# A nanobody against a Chloroflexota VOC domain protein

The most distinctive residue of the site was an isoleucine, the first of a consecutive pair in a target loop that ran beside helical surfaces. The target was a VOC domain-containing protein from Chloroflexota, possibly one domain of a longer chain, and the binder was a 115-residue nanobody. Every structure and outcome here was computed, and none was measured in an assay.

Target sequence: MTDTAGLPRSAGAPEQLRRTVPLLQVNSISETLAYYVDALGFSVDFCWPSEGPAKWAMVSRAQVSFMFTIDLGTSSSRFIAEKGNGVVLYVMIDDVKALYSELVGRGAIIVQDVHEFGGREQFSVADVNGYVIAFSQEFR

Starting nanobody: QVQLQESGGGLVQPGGSLRLSCAASGSIGIIKAMGWYRQPPGKQREWVATITDGGTTKYADSVKGRFAISRDNAKNTVYLQMNDLKPEDTAVYYCNALVGSKVSWGQGTQVTVSS

The predicted pose of the binder on its target:
Amino acid sequence: MTDTAGLPRSAGAPEQLRRTVPLLQVNSISETLAYYVDALGFSVDFCWPSEGPAKWAMVSRAQVSFMFTIDLGTSSSRFIAEKGNGVVLYVMIDDVKALYSELVGRGAIIVQDVHEFGGREQFSVADVNGYVIAFSQEFR
Amino acid sequence: QVQLQESGGGLVQPGGSLRLSCAASGSIGIIKAMGWYRQPPGKQREWVATITDGGTTKYADSVKGRFAISRDNAKNTVYLQMNDLKPEDTAVYYCNALVGSKVSWGQGTQVTVSS
């Protein structure tokens, strides 16, 4: 029960923000999906178009999702020479060492070992495109 | 399709050095990354070092300053120079490679650091 005696809820409209889902530009949807499934343990939720080479896809594992899109080649200015520059994707998790052991066993590309920062354990991997994903202990 | 062959393991005294090699062969496309992992006796496999196609290197904290990963692209071979070896470095060392979307593993080579 989030409502306790004498503690009012916020005035105004209910909170509407739910989550963020990164949309990552990738060179190959099929290679990206295979890596996320095999090396990171994700499942493919959707692909578009449904037949032929996918141009967009979505993967998830538990409540964590990523979307991927190819550069459709419709604009000469959309080539990304260095993916994820200035961005590290943080995924909050419960048991850092357990996930680390799983992903090492799957052959994920580790780029930072398990370490403590700010009282929380975390580690990071690179995906098949060079995006860096950090897995960090959920703040409690 | 890619086969990985490790070599260079053996018995070494504490403070000694070894150089491991991992040669990739078979139907090789672009090797996007190669890495070294190790499994100490009775423990789970752990990461040691990574080298990417662009030459970026990363190391586990436990080996920084003692181990060096390098790559010979012409030979599709990765090396792990291990210096100042300690008993806790005793493990089976595995290499892996990411080619396309597939990760391949080698069979492992034993490194034993013991007086």

Numbering runs sequentially along each chain, without an antibody scheme. At the start, the nanobody's A33 and L98 lay against that isoleucine, target I109, while framework residues Y37 and W47 met target V104 and the loop from A108 to D113. All mutations were in the nanobody, and each mutant was compared with the working design, the best one up to that point.

## The I110 backbone and the E31 edge

T50→I changed a CDR2 threonine that hydrogen-bonded to the backbone of target I110. The predicted loss was large, and the complex could not be modelled with confidence. Isoleucine keeps threonine's branching but lacks its hydroxyl, so the missing hydrogen bond was a likely cause.

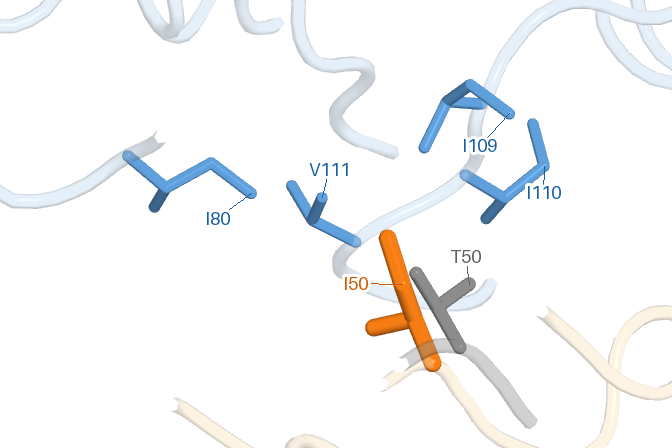
T50→I near target I80, I109, I110 and V111, with the old side chain gray, the new one orange and target residues blue. Only one of the repeated predictions is pictured each time, with dashes for its possible hydrogen bonds; some don't hold up in repeat predictions, and the text doesn't count them.

In CDR3, G100→R replaced a glycine that only grazed target E31 and V128. The modelled interaction got weaker. Arginine grazed the same two residues and formed no salt bridge with the glutamate, so the contacts left the loss unexplained.

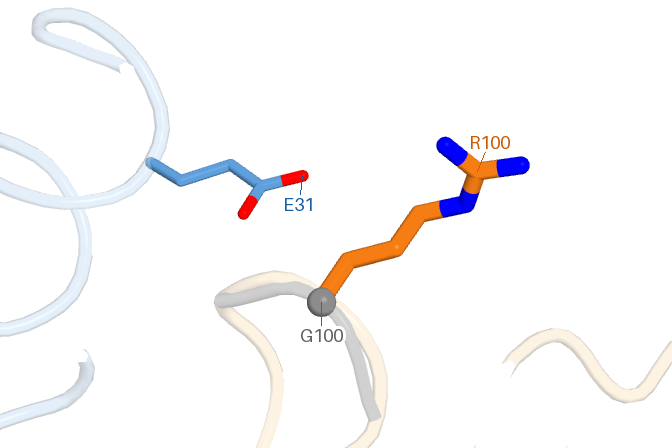
G100→R beside target E31.

K32→G removed a CDR1 lysine that paired with target E31 and leaned on V128. This was predicted to impair binding severely, and no reliable placement emerged. Glycine gave up both contacts and may also have loosened the loop, effects that this mutant could not separate.

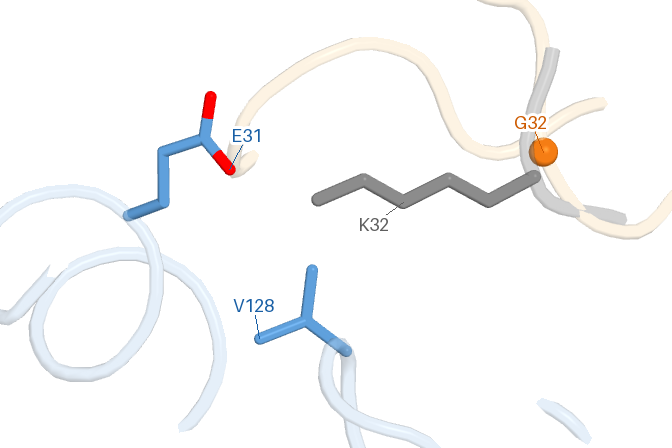
K32→G with target E31 and V128, the mutant laid onto the earlier design's pose.

## The stretch from I109 to V111

K58→N shortened a CDR2 side chain resting on target V111. It brought a predicted gain and entered the working design. Asparagine still touched V111, and the nanobody's D61 gained a backbone hydrogen bond to target D113, although this put two acids close together. W47 lost its hydrogen bond to target I110 and its contact with Q112, and A60 left target D113. A shorter polar residue may have let this edge settle differently.

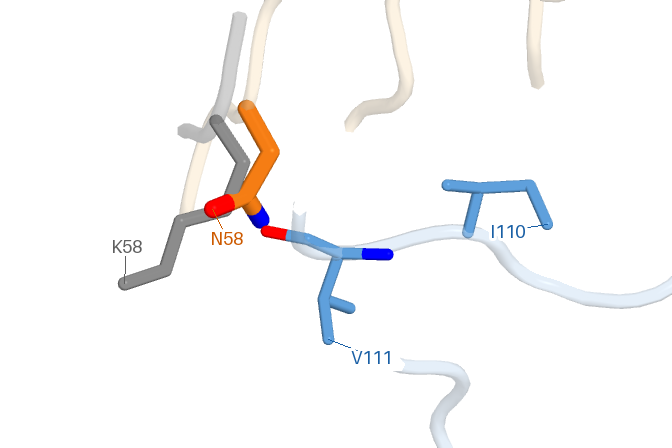
K58→N beside target I110 and V111.

T50→M put a flexible hydrophobic chain in place of the threonine bonded to the target's I110 backbone. The modelled interaction became much weaker. Methionine reached target V111, but the nanobody's K32, N58 and S101 lost contact with target V128, V111 and A34, respectively. The new nonpolar contact apparently could not replace a small hydrogen-bonding group.

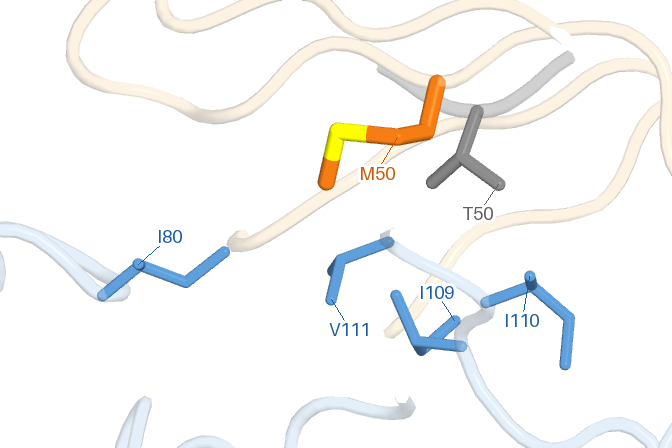
T50→M among target I80, I109, I110 and V111.

A33→D introduced an acid where a CDR1 methyl group met target I109. Predicted binding fell sharply, leaving no trustworthy pose. A carboxylate pressed against isoleucine would shed water without finding a polar partner, which probably explained the cost.

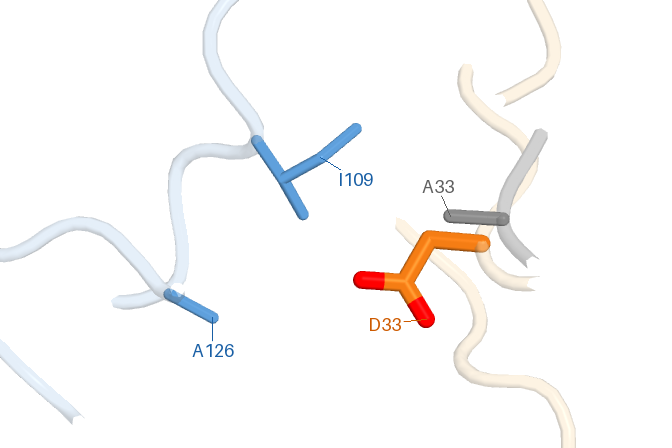
A33→D near target I109 and A126.

## CDR3 and CDR2 across the site

S101→L enlarged the CDR3 serine lying against target E31 and A34. A large predicted loss followed. Leucine touched target S28 and E31, while K32 lost target V128, V103 lost target G107, and W47 lost its backbone hydrogen bond to target Y100. Such scattered losses suggested that extra bulk here disturbed the seating of the whole nanobody.

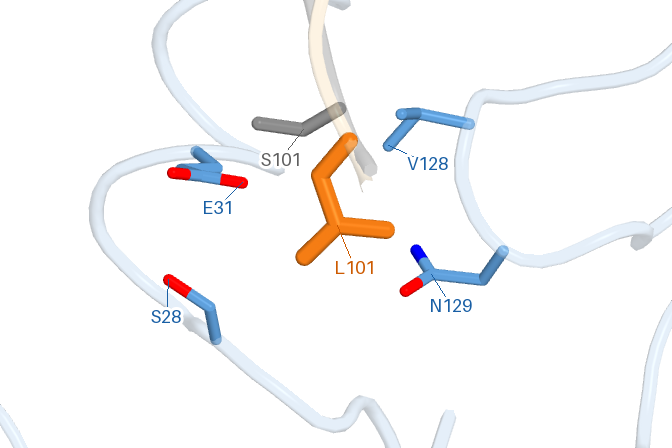
S101→L with target S28, E31, V128 and N129, the old binder laid onto the new pose.

N58→L exchanged the asparagine on target V111 for a hydrophobic residue of similar size. The mutation was predicted to impair binding greatly, and the nanobody's position became uncertain. Leucine might seem a natural partner for valine, but both lysine and asparagine had done better, hinting that this position needed a polar tip.

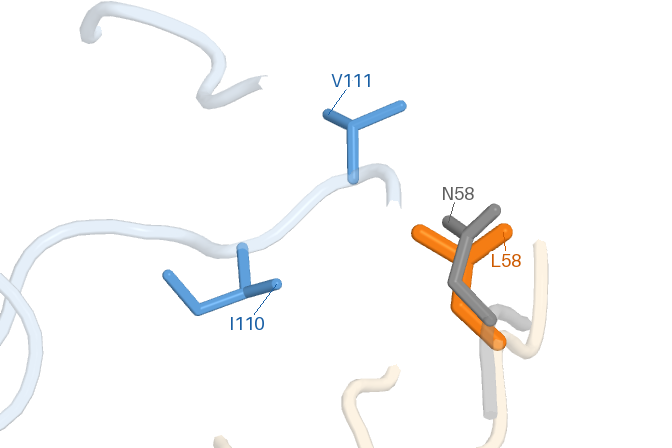
N58→L beside target I110 and V111.

A33→K placed a long basic chain at the alanine touching target I109. The predicted loss was severe, with no dependable model of the complex. Since both charges had now fared badly, the position probably lacked either room or tolerance for a buried charge.

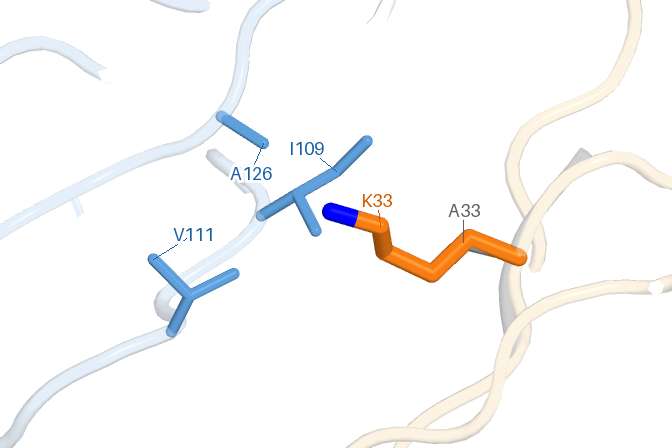
A33→K with target I109, V111 and A126, the mutant laid onto the earlier design's pose.

L98→R altered the CDR3 leucine nestled among target Y35, I109 and V128. The modelled interaction weakened. The nanobody adopted a different pose, in which arginine touched target V111 instead. That hydrophobic patch offered little to a guanidinium group, a plausible reason for the move.

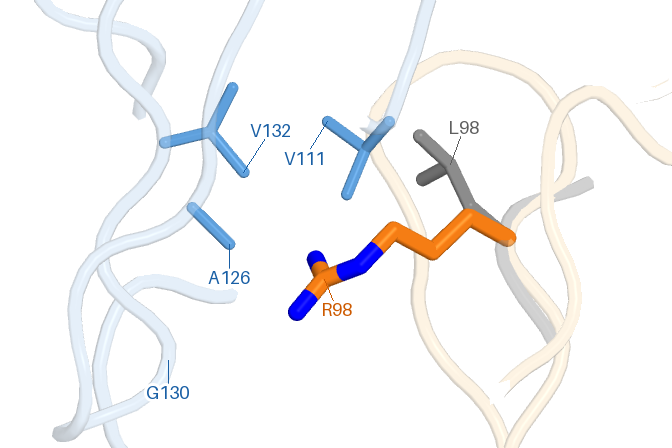
L98→R with target V111, A126, G130 and V132, the old binder laid onto the new pose.

T50→P substituted a ring for the threonine that bonded to target I110. Predicted binding dropped steeply, and no convincing pose was found. Proline also lacks the hydroxyl, and it may additionally have distorted the nanobody's backbone.

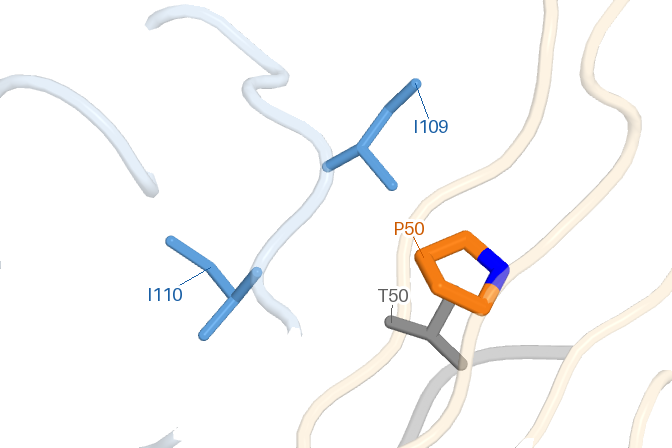
T50→P beside target I109 and I110.

## Around G107 and I109

V103→I added one carbon to a CDR3 valine resting on target G107. This was predicted to improve binding and was carried forward alongside N58. Isoleucine kept G107 and reached target A39, although the nanobody's S101 lost target A34. The longer side chain probably filled the space between these small residues better.

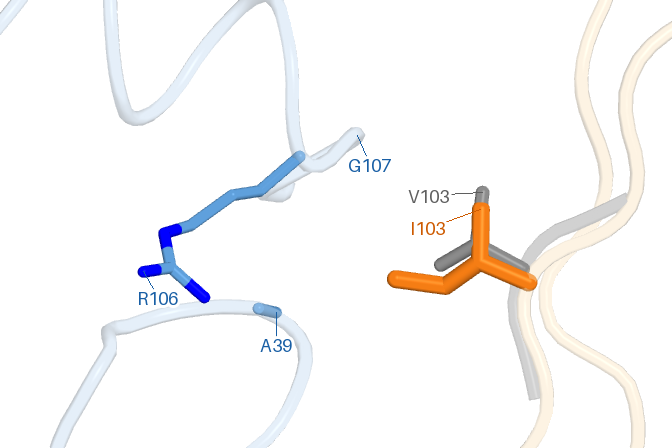
V103→I with target A39, R106 and G107.

T50→K offered an amine in place of the hydroxyl bonded to the target's I110 backbone. The result was a heavy predicted loss, without a credible placement. Lysine can donate hydrogen bonds, but its length and charge probably kept it from doing threonine's job at short range.

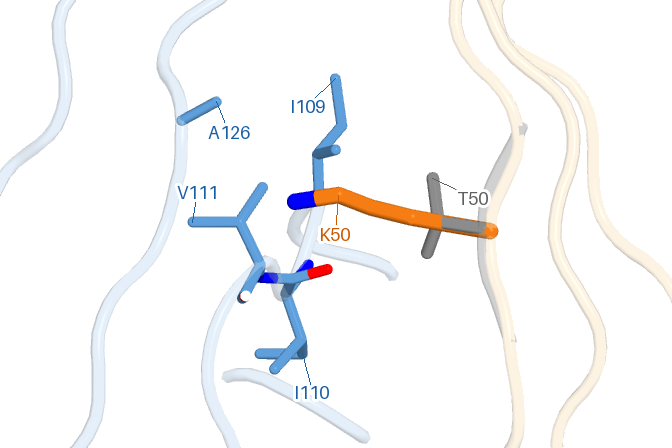
T50→K with target I109, I110, V111 and A126, the mutant laid onto the earlier design's pose.

L98→I moved the branch point of the side chain touching target Y35, I109 and V128. Predicted binding was essentially unchanged, and leucine stayed. Isoleucine held Y35 and I109 but not V128. The nanobody's I103 traded target G107 for D38, R45 lost target V104, and S101 lost target E31. Hydrophobic character seemed to matter more here than exact shape.

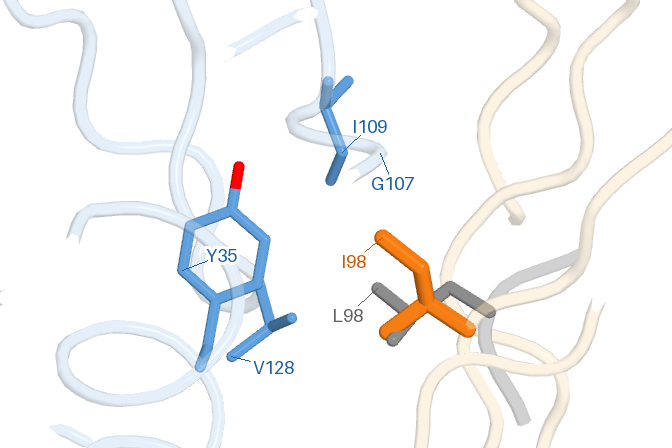
L98→I among target Y35, G107, I109 and V128.

## The helix from E31 to D38

S101→D put an acid at the nanobody serine, which by then touched only target E31. The modelled interaction got far weaker. Aspartate contacted target E31 and A34, and R45 lost target V104. Repulsion from the glutamate was plausible, though the leucine result suggested that size also counted.

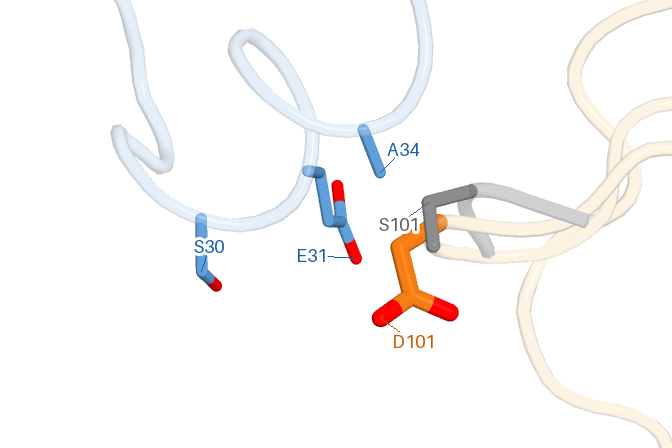
S101→D near target S30, E31 and A34.

S101→G removed the side chain from that same contact with target E31. The modelled interaction got stronger, and glycine joined the working design. G101 formed a backbone-to-backbone hydrogen bond with target Y35, K102 gained a salt bridge to target D38, and W47 reached target V104. In exchange, I103 left target A39 and K32 lost its salt bridge with target E31, which was thus dispensable in this arrangement. Glycine probably let CDR3 approach the helix in a way that larger residues obstructed.

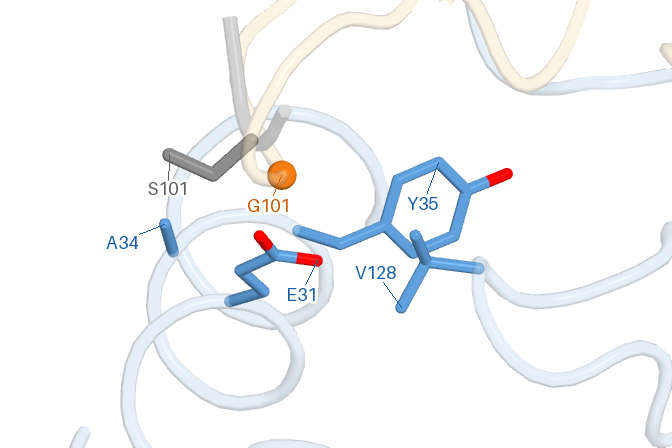
S101→G with target E31, A34, Y35 and V128.

G100→R was then tried in this new background, where the glycine brushed target E31 and A34. Predicted binding held about level, so glycine remained. Arginine lay against E31, still without a salt bridge. The rearranged loop may have accommodated it better than before, but it earned no advantage.

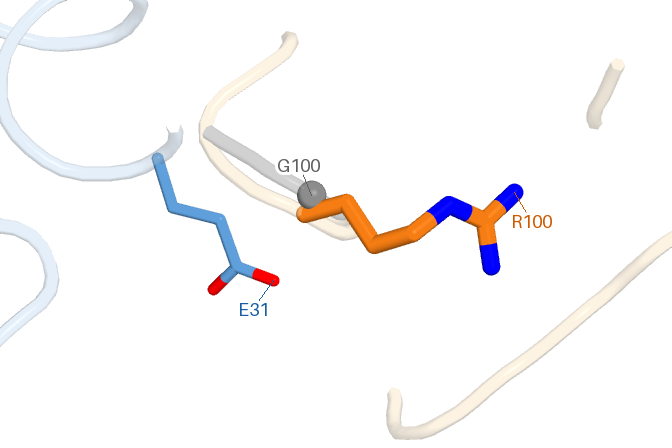
G100→R beside target E31.

K102→R changed the CDR3 lysine that touched target A34 and paired with D38. There was no appreciable predicted change, and lysine was retained. Arginine made both contacts, suggesting that either long basic side chain could serve.

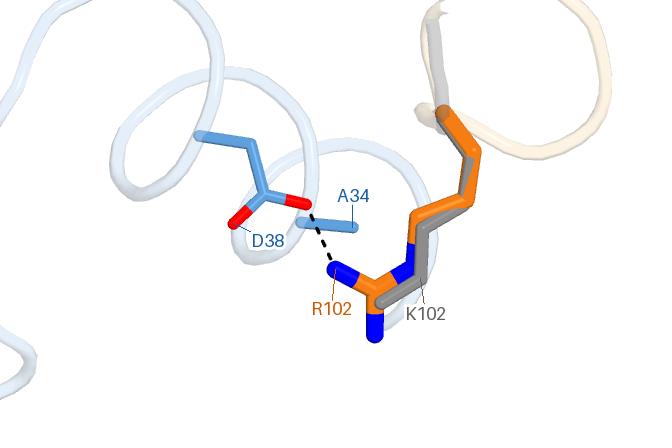
K102→R with target A34 and D38.

## The whole interface

The best design carried K58→N, S101→G and V103→I. Its predicted binding was far stronger than the starting nanobody's, and its interface was modelled with confidence.

Final nanobody: QVQLQESGGGLVQPGGSLRLSCAASGSIGIIKAMGWYRQPPGKQREWVATITDGGTTNYADSVKGRFAISRDNAKNTVYLQMNDLKPEDTAVYYCNALVGGKISWGQGTQVTVSS

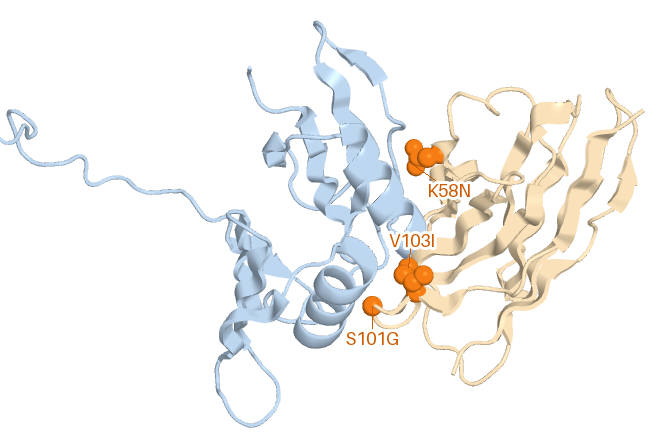
The final complex, with the target pale blue, the nanobody pale orange and side chains differing from the start as orange spheres.

The predictions favored a nonpolar centre over target I109, with a small alanine at nanobody position 33 and leucine or isoleucine at 98, which also met target Y35. Along the helix, they favored glycine at nanobody 101 for a backbone hydrogen bond, lysine or arginine at 102 facing target D38, and isoleucine at 103 over target G107. Beside target V111, the short polar asparagine did best at nanobody 58. Framework residues Y37, Q44, W47, D61 and W105 completed the interface but were never varied.

The models argued against charge at nanobody 33 or 98, leucine at 58, and bulk or acid at 101, while arginine at 100 offered nothing. They also favored keeping the nanobody's T50 and K32, although neither retained its starting contacts in the final model, because every substitution tried at those positions brought a large predicted loss.